# Editing a minibinder against a flavodoxin-like protein

A tryptophan sits beside a tyrosine in a loop of the target, a flavodoxin-like domain-containing protein from Companilactobacillus mishanensis. The site also includes a serine-rich loop and parts of several helices.

Target sequence: MANKIVLYFSRSGNTKKAAEYISKKLGADLVELKTKMDYPEDYDTLVKVAEKQINDDEHPEIATSVDLSEYDTVYLGFPTWYQQPPMIVHSFFDQFDLTGKNLVPFVTSVSSTIADSTSYLKKMCDSEVLREGFTANSFSDIDDFLK

Starting binder sequence: MSKFKDDEDDENLSPKERKKRREKRRKAIKKFMEELKKKAEKGMTDKELEKFEKELEKLAKEFKSDPRADIEFQEPFQELRDFLEELRRKRR

Folding the sequences together gives this model.
Amino acid sequence: MANKIVLYFSRSGNTKKAAEYISKKLGADLVELKTKMDYPEDYDTLVKVAEKQINDDEHPEIATSVDLSEYDTVYLGFPTWYQQPPMIVHSFFDQFDLTGKNLVPFVTSVSSTIADSTSYLKKMCDSEVLREGFTANSFSDIDDFLK
Amino acid sequence: MSKFKDDEDDENLSPKERKKRREKRRKAIKKFMEELKKKAEKGMTDKELEKFEKELEKLAKEFKSDPRADIEFQEPFQELRDFLEELRRKRR
């Protein structure tokens, strides 16, 4: 029996909107991943925070508690920062056990695509778990993938 | 409708030059939205809508060399995509 959950990290609402649409189309549960730290709303400051986390290999702690035991498929949504996953995505793989599950990543972006994140995800996630992901910048993108 | 020079490497710009480029890019996105809204109010053919959709894709590609673009332009760019998607959905 296939049970699905959509987990997402979002700062500007773009990934949240995509995650909500995916959840509705799949009939999947939906949970936002929140960090214990606060990300700034100011773009100039956010750019500096994101860059510093990358340079320092900082894995910001995820405060959200969710039990994944009843799900076989996890859709993981995040924006693309610096042409790669935000460092919270590393924290996700640190804090959650995905053994025996399917992970389907989806990204939001201006110019980047899922391809920019894929090599990073392969380093974080077992090849037995990681499935093909997609760029989810519009409902049409999502519809095309979920056909 | 391209209003950007995308041939400058972000690493070669000072902080002040980078800020100036960011402001130019934000103004171009705003002008794109203003033009789109005006055309939609006057009545837009399907071919004109398709042209705006293609021009938005070209604009996104012009940012591809800038590692900061996905953070700096997330919100205004999504507003453009949302508006175009709404216009497309209304024509079904």

None of these binders was made or assayed; all structures and outcomes are computed predictions.

## 1. K64R and Q78A

In the starting binder, K64 on helix 3 hydrogen-bonds through its backbone to target Q83, and Q78 on helix 4 rests against target N14. Editing both is predicted to boost binding, and this design becomes the running best.

Both contacts survive, and R64 adds a salt bridge to target D116. Arginine's longer reach may explain the gain, although the edits are not tried separately.

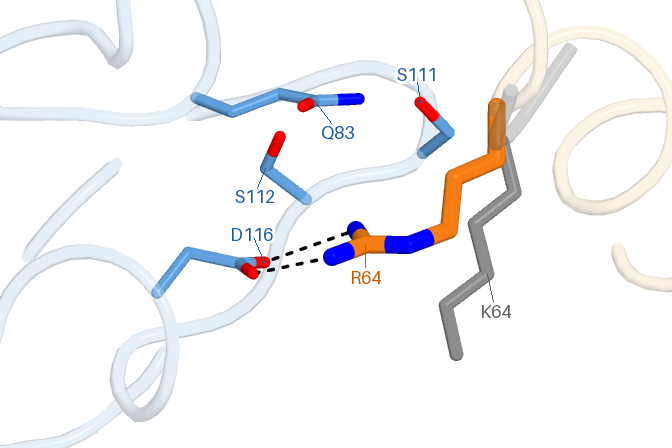
K64R near target Q83 and D116, with the old side chain gray, the new one orange and target residues blue. Throughout, dashed lines are the polar contacts of just the one model drawn; the text goes by what most predictions agree on, which may be fewer bonds.

## 2. E75D and R81Y

On helix 4, E75 hydrogen-bonds to target Y43, while R81 bonds to the target backbone at S109 and V110 and touches N137. The design ranks far below the running best.

No reliable bound arrangement emerges, so contacts cannot explain the drop.

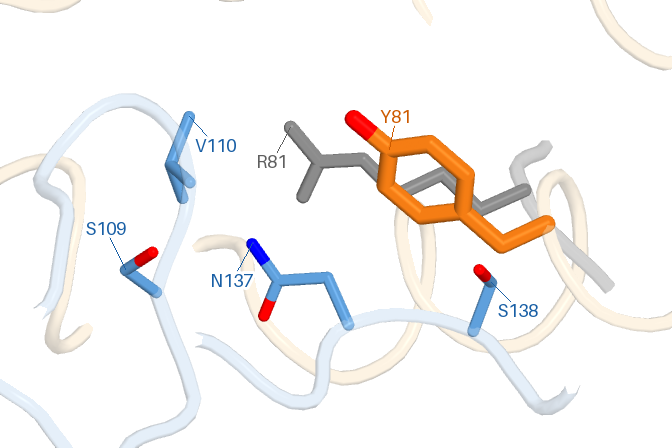
R81Y beside target S109, V110 and N137.

## 3. E72Y and Q74E

Binder E72, also on helix 4, only grazes target V47, and Q74 hydrogen-bonds to target S12 and N14. The edited binder is predicted to bind better and becomes the running best, carrying K64R and Q78A along.

Y72 lies against target Y43, D44 and V47 and hydrogen-bonds to D44, while E74 keeps the bond to target S12. Tyrosine plausibly suits this patch because it covers nonpolar surface and replaces a negative charge near an aspartate with a hydrogen-bond donor. Either edit could contribute, however.

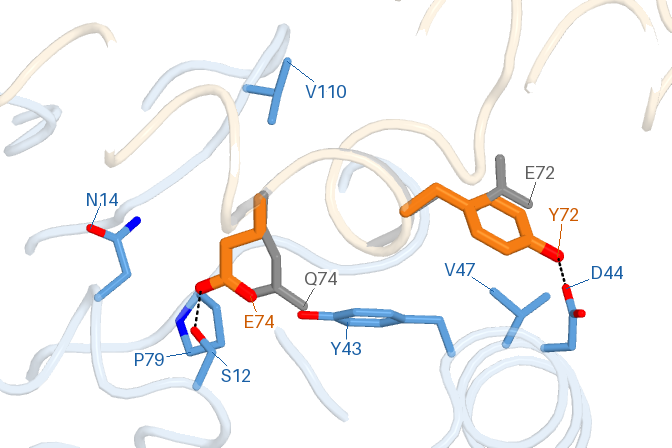
E72Y and Q74E with target S12, N14, Y43, D44 and V47.

## 4. D46P and F63A

On binder helix 3, D46 has no lasting target contact, and F63 just brushes target S111. Predicted binding is essentially unchanged, so neither edit is kept.

P46 stays clear of the target, and A63 remains marginal, suggesting that the phenyl ring adds little to this interface.

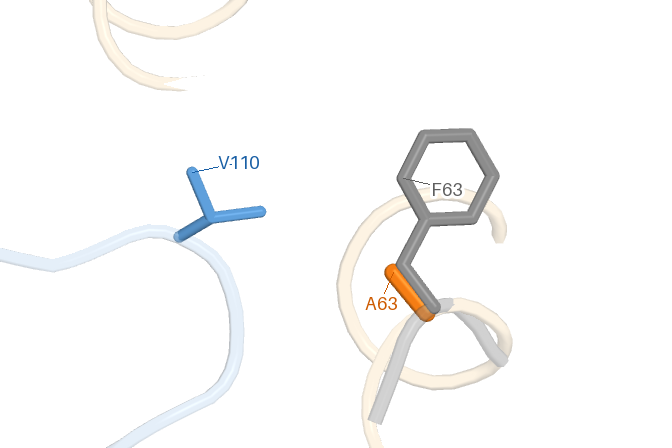
F63A near target V110.

## 5. R81Y and E85D

R81 bonds to the target's S109 and V110 backbone; one turn along, E85 touches target F139 and bonds to S140. This design ranks about level with the running best, which stays.

Y81 keeps only the V110 bond of that pair, while D85 gains bonds to the target backbone at F139 and S140. The shorter acid may offset a loss at position 81.

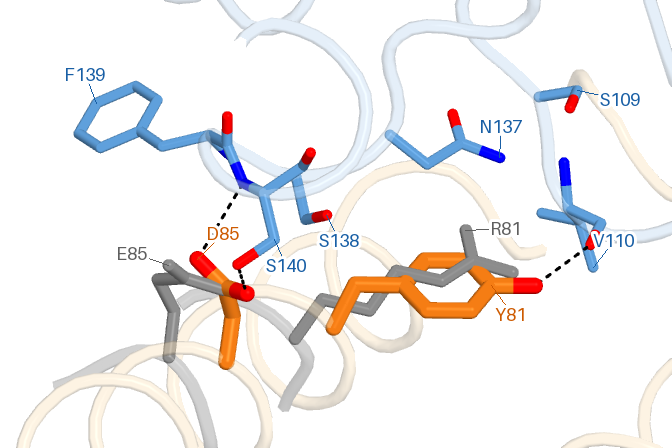
R81Y and E85D with target V110, N137, F139 and S140.

## 6. R81Y and F83L

The same edit to the backbone-binding R81 now accompanies one at F83, a helix 4 residue without steady target contact. Together they are expected to hurt binding greatly.

Neither new residue holds a target contact. Losing arginine's hydrogen bonds without compensation is a likely cause, though L83 might also disturb the binder's own packing.

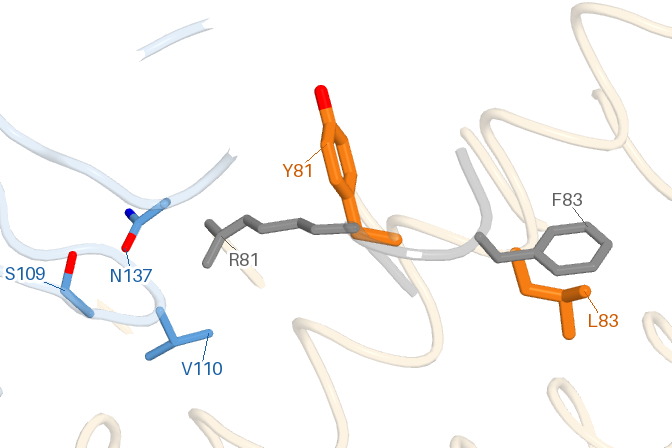
R81Y and F83L with target S109, V110 and N137.

## 7. E75D and R81Y

This pair returns on the newer running best, where E75 touches target S12 and Y43 and R81 bonds to the target's serine-rich loop. Predicted binding is again far worse.

D75 still bonds to target Y43 but no longer nestles against it or S12. Y81 touches target N137 without any backbone bonds. Both replacements seem to preserve only part of the original fit.

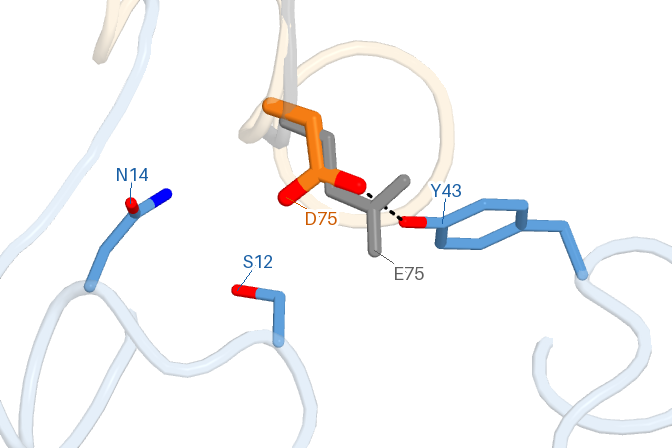
E75D among target S12, N14 and Y43.

## 8. Y72E and R81F

Y72 covers target Y43, D44 and V47, and R81 bonds to target S109 and V110. Replacing them is predicted to diminish binding.

E72 engages only target Y43, and F81 only target N137. Phenylalanine's side chain cannot donate hydrogen bonds, and glutamate returns negative charge near target D44, so both may cost something.

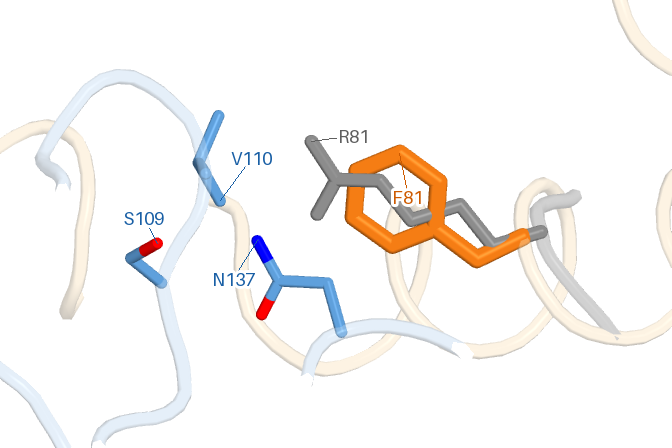
R81F beside target S109, V110 and N137.

## 9. R68Y and Y72Q

R68, in the loop before helix 4, lies against target V47 and Y82, while Y72 spans target Y43, D44 and V47. The resulting design ranks much lower.

Y68 retains both partners and adds a hydrogen bond to target E51, but Q72 touches only target V47. Lost aromatic coverage may matter, although Y68 could share the blame.

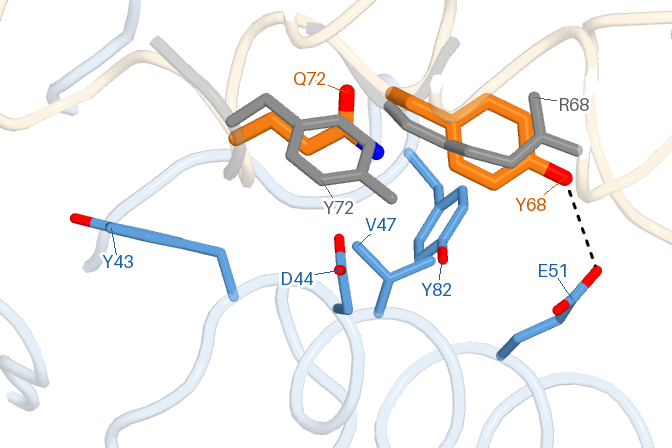
R68Y and Y72Q with target Y43, D44, V47, E51 and Y82.

## 10. D70F and R81T

D70, early in helix 4, hydrogen-bonds to the target backbone at V110, S111 and S112, and to the S112 side chain. R81 holds the same loop. These edits are predicted to diminish binding sharply.

The binder cannot be placed with confidence. Presumably a phenyl ring cannot replace a carboxylate that gathers several hydrogen bonds, and threonine lacks arginine's reach.

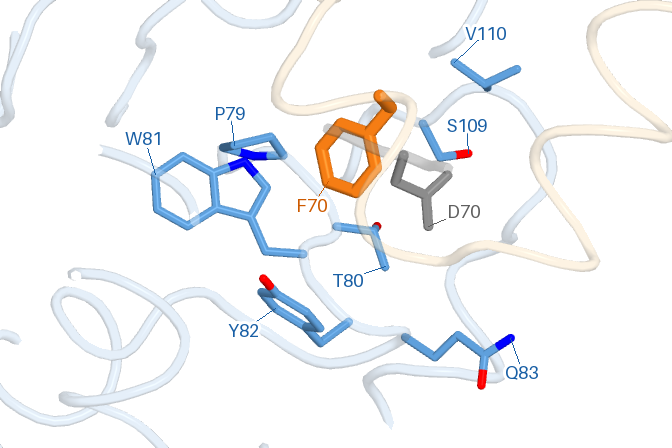
D70F among target T80, W81, S109 and V110.

## 11. E74Y and E75R

The binder's adjacent glutamates hydrogen-bond to target S12 and Y43, respectively. With both replaced, it is predicted to bind far worse.

Y74 spreads onto target T108, S109 and V110, while R75 scarcely reaches its neighbours and binder D70 loses its bond to the target S112 backbone. The added surface apparently cannot make up for the disrupted polar contacts.

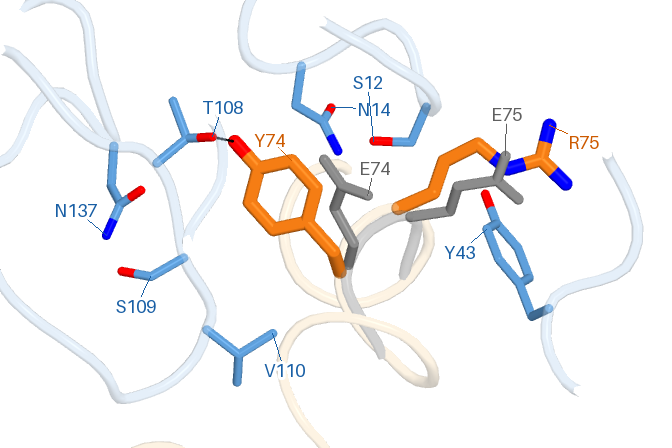
E74Y and E75R with target S12, N14, Y43 and T108.

## 12. K58E and R68Y

K58 on helix 3 makes no persistent target contact, whereas R68 leans on target V47 and Y82. This combination is expected to hurt binding badly.

E58 stays off the target, and Y68 keeps both partners and adds target E51, so local contacts do not explain the result. Binder A60, D70 and E75 each lose a contact, perhaps reflecting a shifted fit.

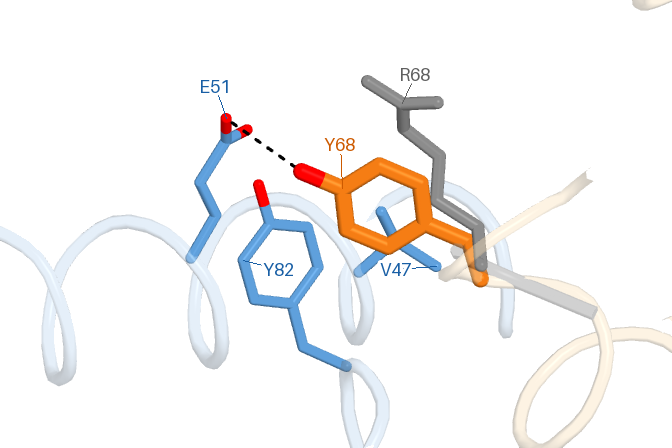
R68Y beside target V47, E51 and Y82.

## 13. R64K and Y72L

R64 pairs with target D116, and Y72 sits on target Y43, D44 and V47. The design ranks lower than the running best.

K64 lacks the salt bridge, and L72 keeps target Y43 and V47 but loses D44. Preserving charge and hydrophobic character seems insufficient when the links to both target aspartates disappear.

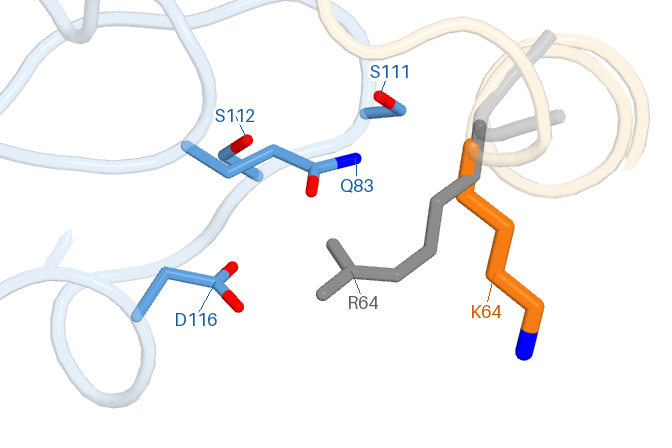
R64K with target Q83, S111 and D116.

## 14. I71V and E74H

Binder I71 nestles among target Y43, L46, V47, W81 and Y82, and E74 bonds to target S12. Predicted binding falls steeply.

V71 no longer reaches target Y43, while H74 trades target S12 for T108, S109 and V110. An underfilled hydrophobic pocket and the missing serine bond are both plausible causes.

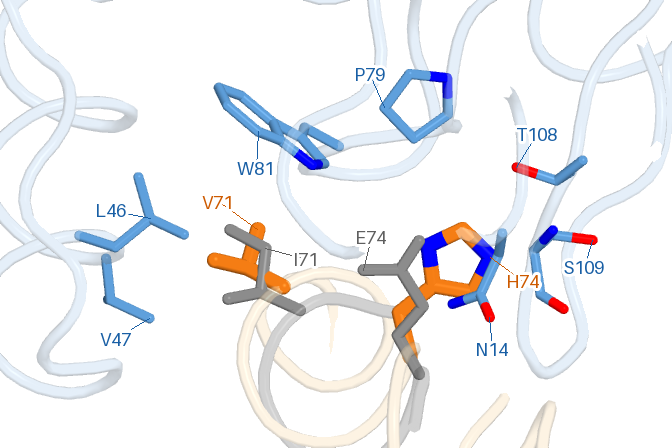
I71V and E74H with target N14, L46, V47, W81 and T108.

## 15. R68K and F77H

R68 contacts target V47 and Y82, and F77 on helix 4 covers target V110. The edited binder is predicted to bind much worse.

Both replacements keep those partners, leaving no obvious local explanation. Elsewhere, the binder's R64 salt bridge and one D70 hydrogen bond vanish, which may contribute.

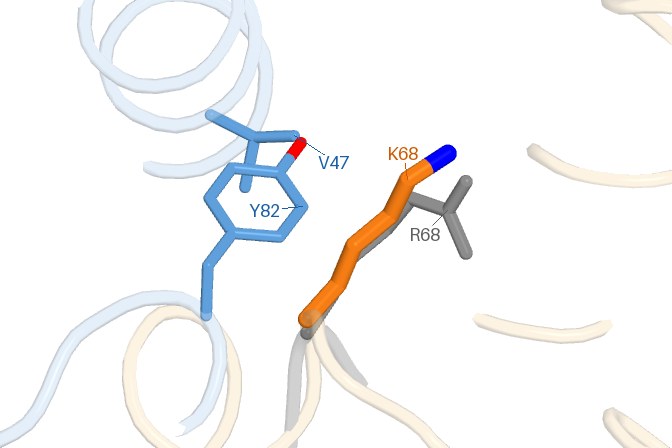
R68K against target V47 and Y82.

## 16. A60G and E74K

A60 on helix 3 touches target V110, and E74 meets target S12 and N14. These edits are expected to hurt binding.

G60 loses the valine contact, and K74 bonds to target T108 instead of S12. Tyrosine and histidine also abandoned the S12 bond, suggesting that it matters, though each came with a second edit.

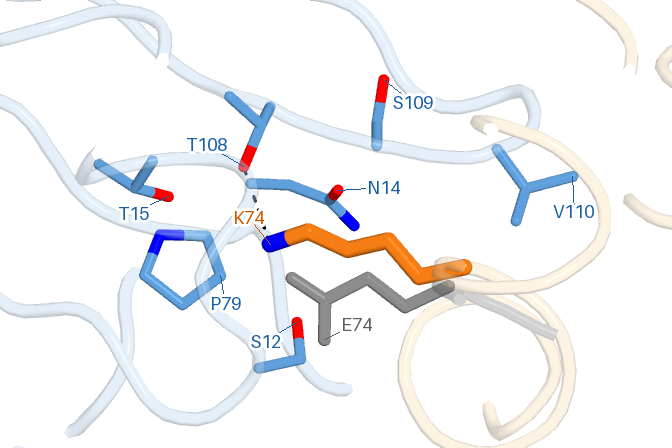
E74K among target S12, N14, T108 and S109.

## 17. F77V and D82Y

F77 rests on target V110, while binder D82 on helix 4 forms a salt bridge with target K17. Predicted binding holds about steady, and the running best is unchanged.

V77 still touches target V110, and the binder's new tyrosine lies against target K17, S138 and F139. Broader packing may balance the lost charge pair.

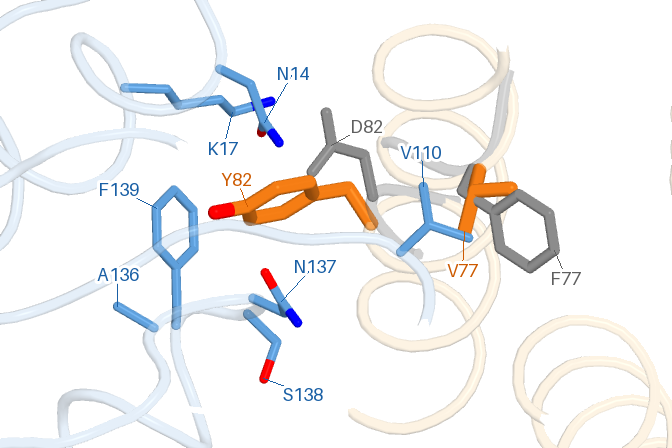
F77V and D82Y with target K17, V110, S138 and F139.

## The best design

Design 3 is best overall. It carries K64R, E72Y, Q74E and Q78A and is predicted to bind far better than the start, with a confidently modelled interface.

Final sequence: MSKFKDDEDDENLSPKERKKRREKRRKAIKKFMEELKKKAEKGMTDKELEKFEKELEKLAKEFRSDPRADIYFEEPFAELRDFLEELRRKRR

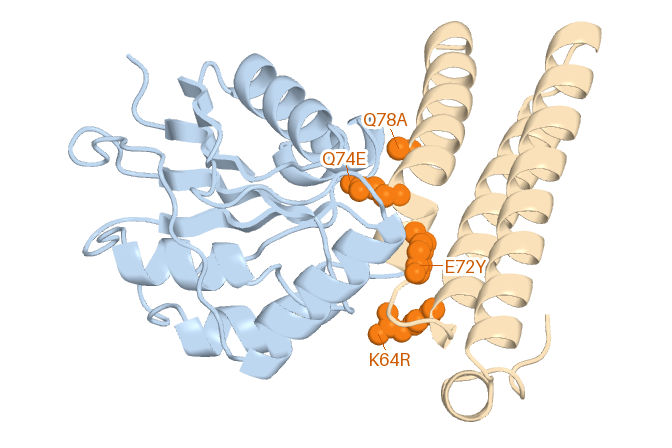
The final complex, with the target pale blue, the binder pale orange and side chains that differ from the start as orange spheres.

## What this target wants

The predictions favor a binder whose helix 4 combines hydrophobic packing with well-placed hydrogen bonds. Because edits came in pairs, individual preferences remain inferences.

For packing, they favor isoleucine at binder position 71 beside target W81, and tyrosine at 72 over target Y43, D44 and V47. For polar contacts, they favor aspartate at 70 and arginine at 81 against the target's S109–S112 backbone, glutamates at 74 and 75 for target S12 and Y43, and arginine at 64 for target D116. Arginine also appears preferable at 68, against target V47 and Y82.

Binder positions 46, 63, 77, 82 and 85 each accept a replacement in at least one pairing. The predictions discourage bulky or positive residues in place of the acids at 70, 74 and 75, smaller residues at 71 or 72, and removing R81 without compensating hydrogen bonds.